# Designing a nanobody against Aquisphaera HPr

The target is the phosphocarrier protein HPr from Aquisphaera, and the sequence used here may be one domain of it. Its binding site is a largely helical surface that mixes charged and nonpolar side chains.

Target sequence: METRVDADAECPAPVARREVTIVNAYGLHMRPSTRFVKLAGTFRSDVWVDFRGARANGKSLLEMTCLGAEHGTSLEIEAKGPDAEQAVAALAELVAAGFHMDDENS

Starting nanobody (VHH): QVQLAESGGGLVQPGGSLRLSCSASGGTSSIFAMGWYRQAPGKQRELVASIFKLENDFTNYADSVKGRFTISRDNVEKRVYLEMNNLKPEDTAVYYCNADADFVDYWGQGTQVTVSS

Folding the sequences together gives this model.
Amino acid sequence: METRVDADAECPAPVARREVTIVNAYGLHMRPSTRFVKLAGTFRSDVWVDFRGARANGKSLLEMTCLGAEHGTSLEIEAKGPDAEQAVAALAELVAAGFHMDDENS
Amino acid sequence: QVQLAESGGGLVQPGGSLRLSCSASGGTSSIFAMGWYRQAPGKQRELVASIFKLENDFTNYADSVKGRFTISRDNVEKRVYLEMNNLKPEDTAVYYCNADADFVDYWGQGTQVTVSS
């Protein structure tokens, strides 16, 4: 009765990953997290962020803020879905630009 | 306080084109993102297109409009545009301009787009 049906007929959703470094002076606090979440929310792909073994939903402000990533530390952004590559590219650029936190970019 | 003014909506036949414009005025010293949303009767508002001010502008589109709609902006005039080509009846909706300035979302009054034969 147990049958293992290979679901090999459908292509898996695209997955993309990119590592980025926090460059704004105060790290991933509420304001940079808000900008990250807003940008991530425009993509259809699921977005996740990994930091030191913790994994946050990139579309959840609470989870992103709770990562507590500091200046000079690295995050891994992962996206899965039809626009995964575009999502990681845009989010990585946001992080590399210090989330446009003008008073923290130095 | 940001104020958004939309224009360019109207009635058009299937296959036609429209260009929406949105201008931002008031205290707009730091705009992070602008975009267009739409809401058809009885449906939830959905994102149509967005443009984010990063080192390079990033644009994103709903799947249903890719290849037909183009978002662009004019930084000097603080405007965003939506070029809508090959319009279909399912594009019928009120289109709202949105801007994120100083971590606050601002919305325009909306402009009606009707695609009908």

Residues are numbered sequentially along each chain, not by an antibody scheme. The target's helices contribute R31, R35, K38, L39, T42, A89, A90, E93, L94 and A97 to the site, and its loops add R44, H100 and M101.

Each step makes one or more swaps in the incumbent, the best binder so far. Every structure and outcome here is computed, and none is measured.

## Step 1: A33R+D100E

Q: What does A33R+D100E, spanning CDR1 and CDR3, do to the starting design?

A: The variant ranks about the same, so the start remains the incumbent. Binder D100 forms a salt bridge with target K38, whereas the longer E100 pairs with target R35. Binder A33 has no steady contact, while R33 lies against K38, bringing like charges together. Added contact and repulsion may offset each other.

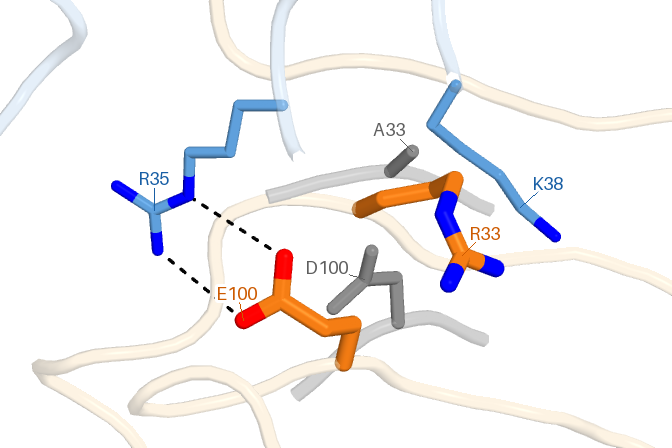
A33R+D100E beside target R35 and K38, with old side chains in gray, new ones in orange and target residues in blue. Here and below, any dashes link polar atoms that lie close in one sampled model; the text goes by what most predictions agree on, which may be fewer bonds.

## Step 2: F32V

Q: How does the design respond to F32V in CDR1?

A: Predicted affinity falls sharply. The binder's F32 ring rests against target R35, L94 and H100, and with valine the complex cannot be modelled reliably. A short, branched side chain probably cannot span that surface.

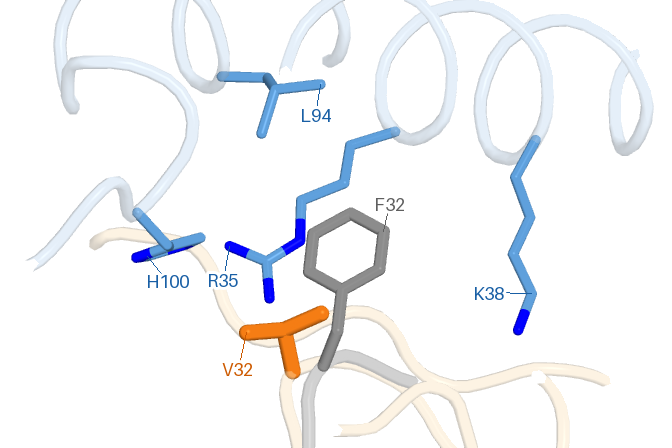
F32V with target R35, K38, L94 and H100.

## Step 3: L54N

Q: What follows from L54N in CDR2?

A: It scores far below the incumbent. Binder L54 touches target E93 and L94, but the asparagine variant has no dependable placement. A polar amide is likely a poor partner for the target's leucine, since burying it costs hydrogen bonds to water.

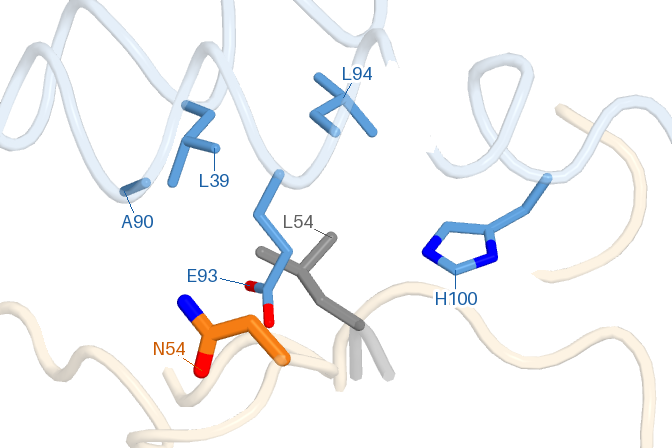
L54N among target L39, A90, E93, L94 and H100.

## Step 4: S30Y

Q: Where does S30Y, in CDR1, rank?

A: It ranks far higher and becomes the incumbent. Serine makes no lasting contact, whereas tyrosine reaches target R35 and H100. Its broad ring suits the flat groups of arginine and histidine, which plausibly outweighs the loss of binder K53's backbone hydrogen bond to H100.

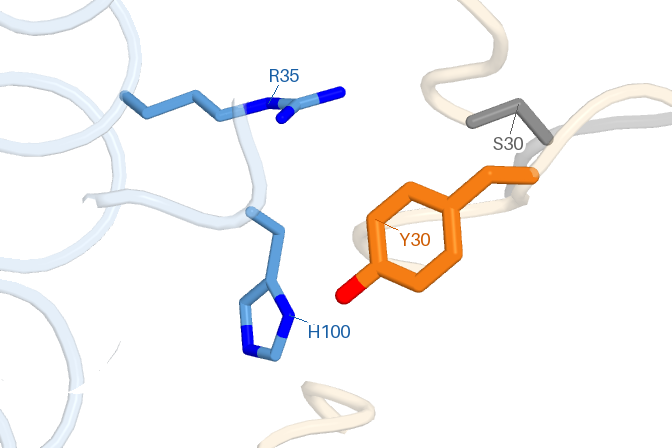
S30Y next to target R35 and H100.

## Step 5: F103Y

Q: What is the effect of adding a hydroxyl in CDR3 with F103Y?

A: The swap is predicted to weaken binding. Either ring meets target R31, R35 and M101, so the differences lie elsewhere. Binder L47 gains contact with target T42, and binder N98 a hydrogen bond to target K38. Meanwhile, binder N56 loses its backbone hydrogen bond to target E93, and binder D100 its salt bridge with K38. Accommodating the hydroxyl may shift the binder unfavorably.

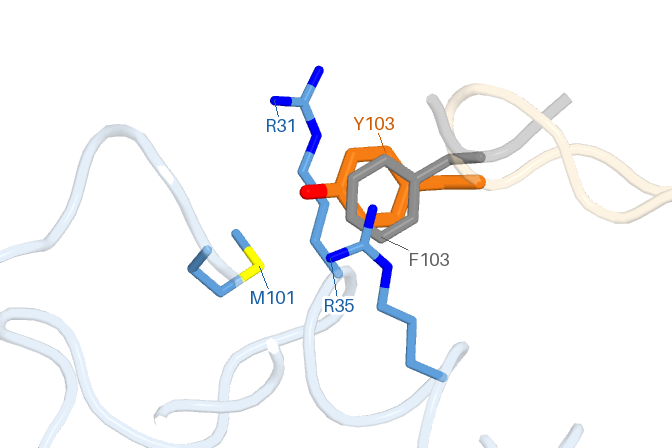
F103Y with target R31, R35 and M101.

## Step 6: A33G+L54Y

Q: How does A33G+L54Y, in CDR1 and CDR2, compare?

A: It ranks far lower. In the incumbent, binder A33 only grazes target K38, and binder L54 sits against target A90 and E93. The variant yields no trustworthy complex. Tyrosine may be too bulky or polar, or glycine may loosen CDR1, but the effects cannot be separated.

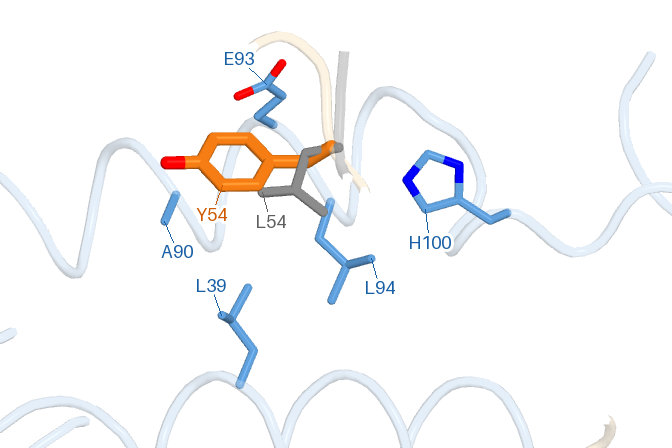
L54Y among target L39, A90, E93, L94 and H100.

## Step 7: N56S+F103Y

Q: What happens with N56S+F103Y, in CDR2 and CDR3?

A: The pair scores below the incumbent. Binder S56 keeps asparagine's backbone hydrogen bond to target E93, and binder Y103 still meets target R31, R35 and M101. These contacts do not explain the drop, though step 5 makes F103Y the likelier cause.

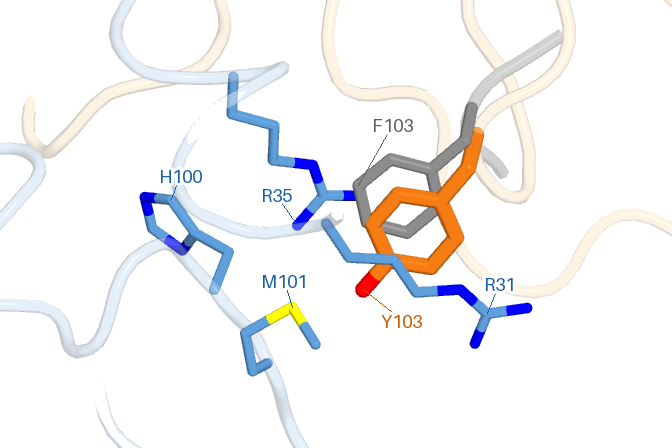
F103Y beside target R31, R35, H100 and M101.

## Step 8: F52L+D100S

Q: How does F52L+D100S, also in CDR2 and CDR3, fare?

A: Predicted affinity falls steeply, and no reliable binding arrangement emerges. In the incumbent, binder F52 covers target K38, L39 and T42, while binder D100 touches K38 and pairs with its charge. Losing both ring and acid probably leaves that lysine poorly held, although neither swap can be blamed alone.

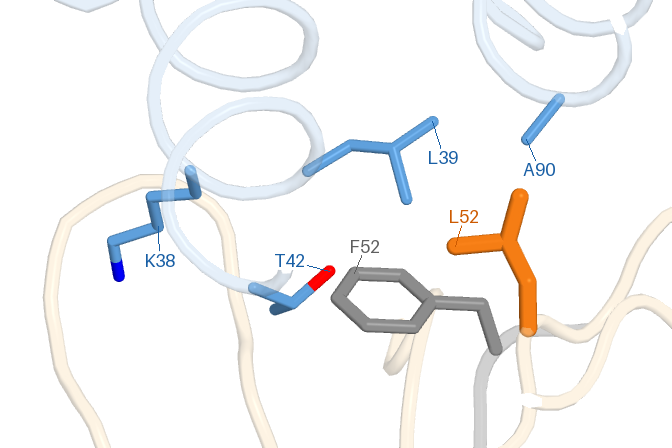
F52L with target K38, L39, T42 and A90.

## Step 9: F32I

Q: What does F32I do in CDR1?

A: It is predicted to weaken binding greatly. Binder F32 now contacts target R35, K38 and L94, and the isoleucine variant cannot be placed with confidence. Together with the valine result, this suggests that hydrophobicity is not enough and that the ring's shape matters.

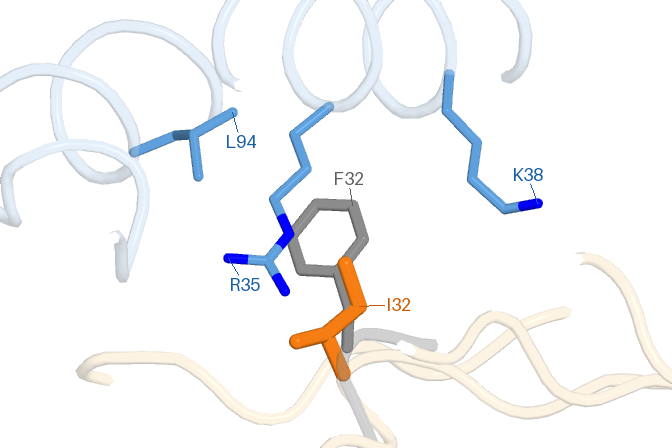
F32I laid onto the earlier design's pose, with target R35, K38 and L94.

## Step 10: N56R+F58Y

Q: Where does the CDR2 pair N56R+F58Y land?

A: It scores above the incumbent and replaces it, so both swaps join S30Y. Binder R56 retains the backbone hydrogen bond to target E93 and adds a salt bridge with it. Binder F58 lies against target L39, F43 and A90, whereas Y58 has no steady partner in this model. The charge pair is a tempting explanation, but this step isolates neither swap.

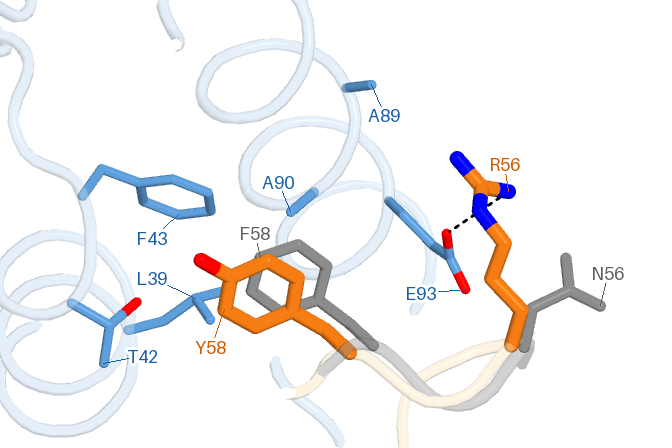
N56R+F58Y with target L39, T42, F43, A89, A90 and E93.

## Step 11: R56S

Q: What changes with R56S in CDR2?

A: Predicted affinity holds roughly level, and the incumbent keeps R56. Serine gives up the salt bridge with target E93 but preserves the backbone hydrogen bond. The bridge therefore seems dispensable, and F58Y may have contributed more to step 10 than its contacts suggest.

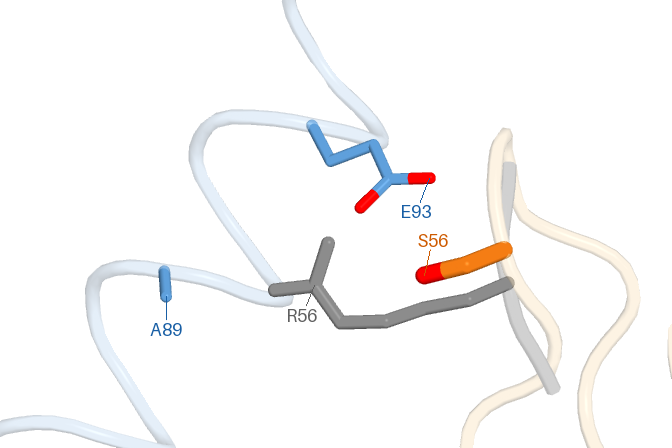
R56S near target A89 and E93.

## Step 12: L54V

Q: How does L54V, in CDR2, affect the design?

A: Predicted affinity rises, and V54 is carried forward. Leucine contacts target A90, E93 and L94. Valine keeps E93 and L94 and adds a backbone hydrogen bond to target H100, while binder E55 no longer sits near the like charge of E93. The smaller nonpolar side chain may let the loop settle more comfortably.

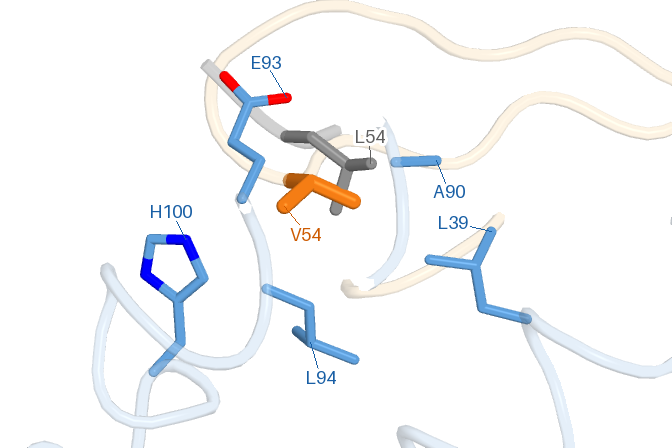
L54V among target L39, A90, E93, L94 and H100.

## Step 13: F52W

Q: What comes of F52W in CDR2?

A: The variant ranks lower. Tryptophan covers target K38, L39 and T42 just as phenylalanine does, but binder F32 loses touch with K38, and binder R56 loses its backbone hydrogen bond to target E93. The larger ring may push its neighbors out of position.

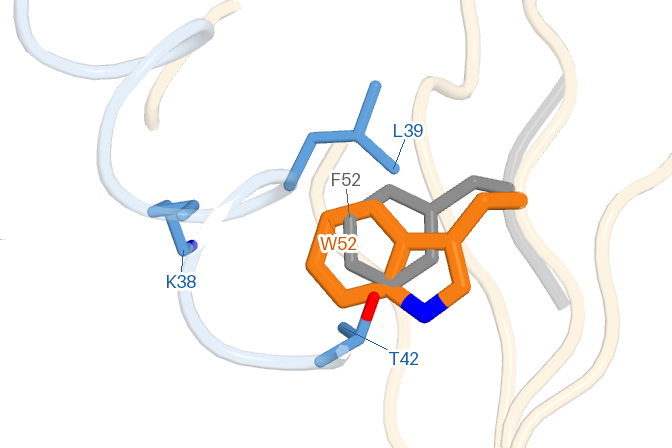
F52W against target K38, L39 and T42.

## Step 14: D105Y

Q: How does D105Y, in CDR3, compare with the incumbent?

A: It scores far below it. Binder D105 forms a salt bridge with target K38, and with tyrosine no convincing complex is found. Losing the negative charge is the likely cause, though the added bulk could also matter.

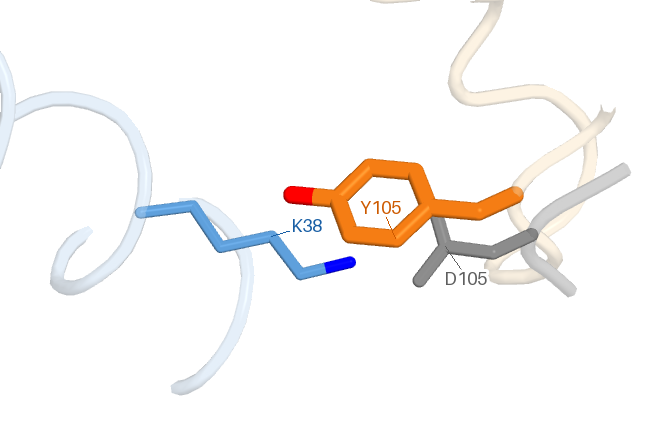
D105Y beside target K38.

## Step 15: R56T

Q: What is the result of R56T in CDR2?

A: The ranking is essentially unchanged, so the incumbent stays. By now binder R56 holds target E93 only through a backbone hydrogen bond. Threonine keeps that bond and adds further hydrogen bonding to E93 without evident benefit, again suggesting a tolerant position.

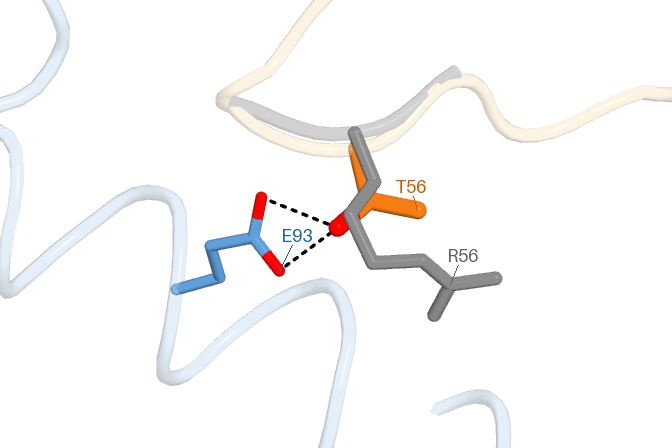
R56T next to target E93.

## Step 16: F32W

Q: Where does F32W, in CDR1, leave the design?

A: It ranks far lower. Tryptophan retains phenylalanine's contacts with target R35, K38 and L94 and also reaches target L39 and H100, while binder R56 loses its backbone hydrogen bond to target E93. The contacts hardly explain so large a drop. Since smaller side chains also fare badly, this spot probably demands a close fit.

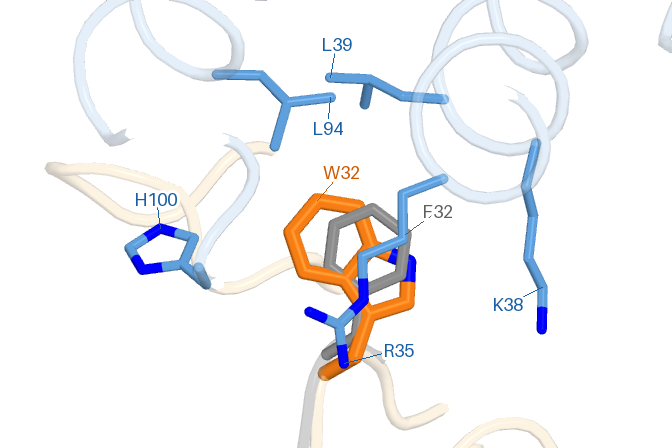
F32W with target R35, K38, L39, L94 and H100.

## Step 17: V54F

Q: What does V54F do in CDR2?

A: Predicted affinity falls. Like valine, phenylalanine touches target E93 and L94, and it also leans on target L39 and H100. However, the backbone hydrogen bonds from binder position 54 to H100 and binder R56 to E93 disappear, and binder E55 again approaches E93. Extra bulk appears to undo the arrangement that valine allows.

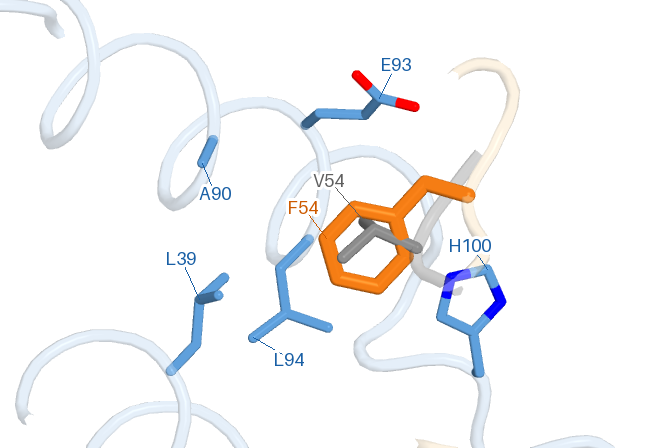
V54F among target L39, A90, E93, L94 and H100.

## Step 18: R56G

Q: How does R56G, in CDR2, fare?

A: It scores below the incumbent. Glycine loses the backbone hydrogen bond to target E93 and makes no steady contact. Binder V54 lets go of E93 and of its bond to target H100, while binder Y58 shifts from target A90 to L39, T42 and F43. Because serine and threonine are tolerated, glycine's flexibility is a likelier cause than the missing charge.

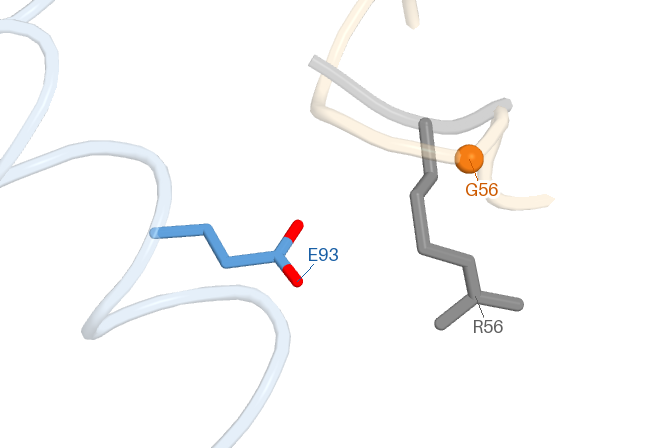
R56G near target E93.

## The final design

The best design is the incumbent from step 12, which carries S30Y+L54V+N56R+F58Y. It ranks far higher than the start, and its interface is predicted with confidence.

Final sequence: QVQLAESGGGLVQPGGSLRLSCSASGGTSYIFAMGWYRQAPGKQRELVASIFKVERDYTNYADSVKGRFTISRDNVEKRVYLEMNNLKPEDTAVYYCNADADFVDYWGQGTQVTVSS

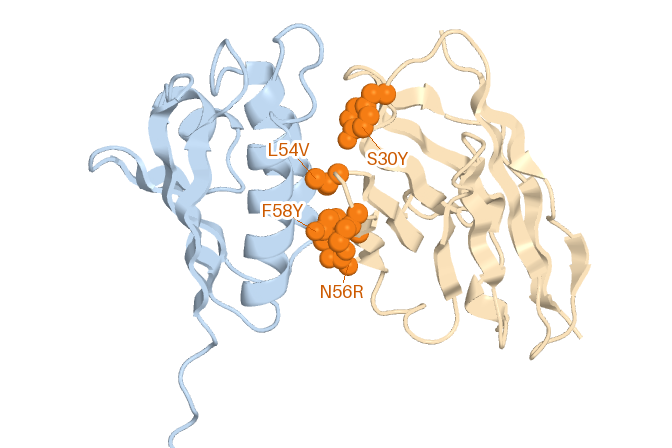
The whole final complex, with the target in pale blue, the binder in pale orange and the side chains that differ from the start as orange spheres.

## What this target wants from a binder

The predictions favor aromatic rings against the target's basic side chains and nearby nonpolar surface. Binder Y30 lies on target R35 and H100, binder F32 on target R35, K38 and L94, binder F52 on target K38, L39 and T42, and binder F103 on target R31, R35 and M101. They also favor acids beside target K38, with clearer evidence for binder D105 than for D100, which is never changed alone.

Along target E93 and L94, the models prefer a small nonpolar valine at binder position 54. Position 56 seems to work through its backbone hydrogen bond, which arginine, serine and threonine all support. In the final model, binder Y58 touches target A90 and hydrogen-bonds to E93, though its separate value is untested.

The predictions argue against valine, isoleucine or tryptophan at binder position 32, tryptophan at 52, asparagine or a bulky ring at 54, glycine at 56, and tyrosine at 103 or 105. Overall, they reward a ring that reaches the target from an unused position, but not extra bulk where a side chain already fits.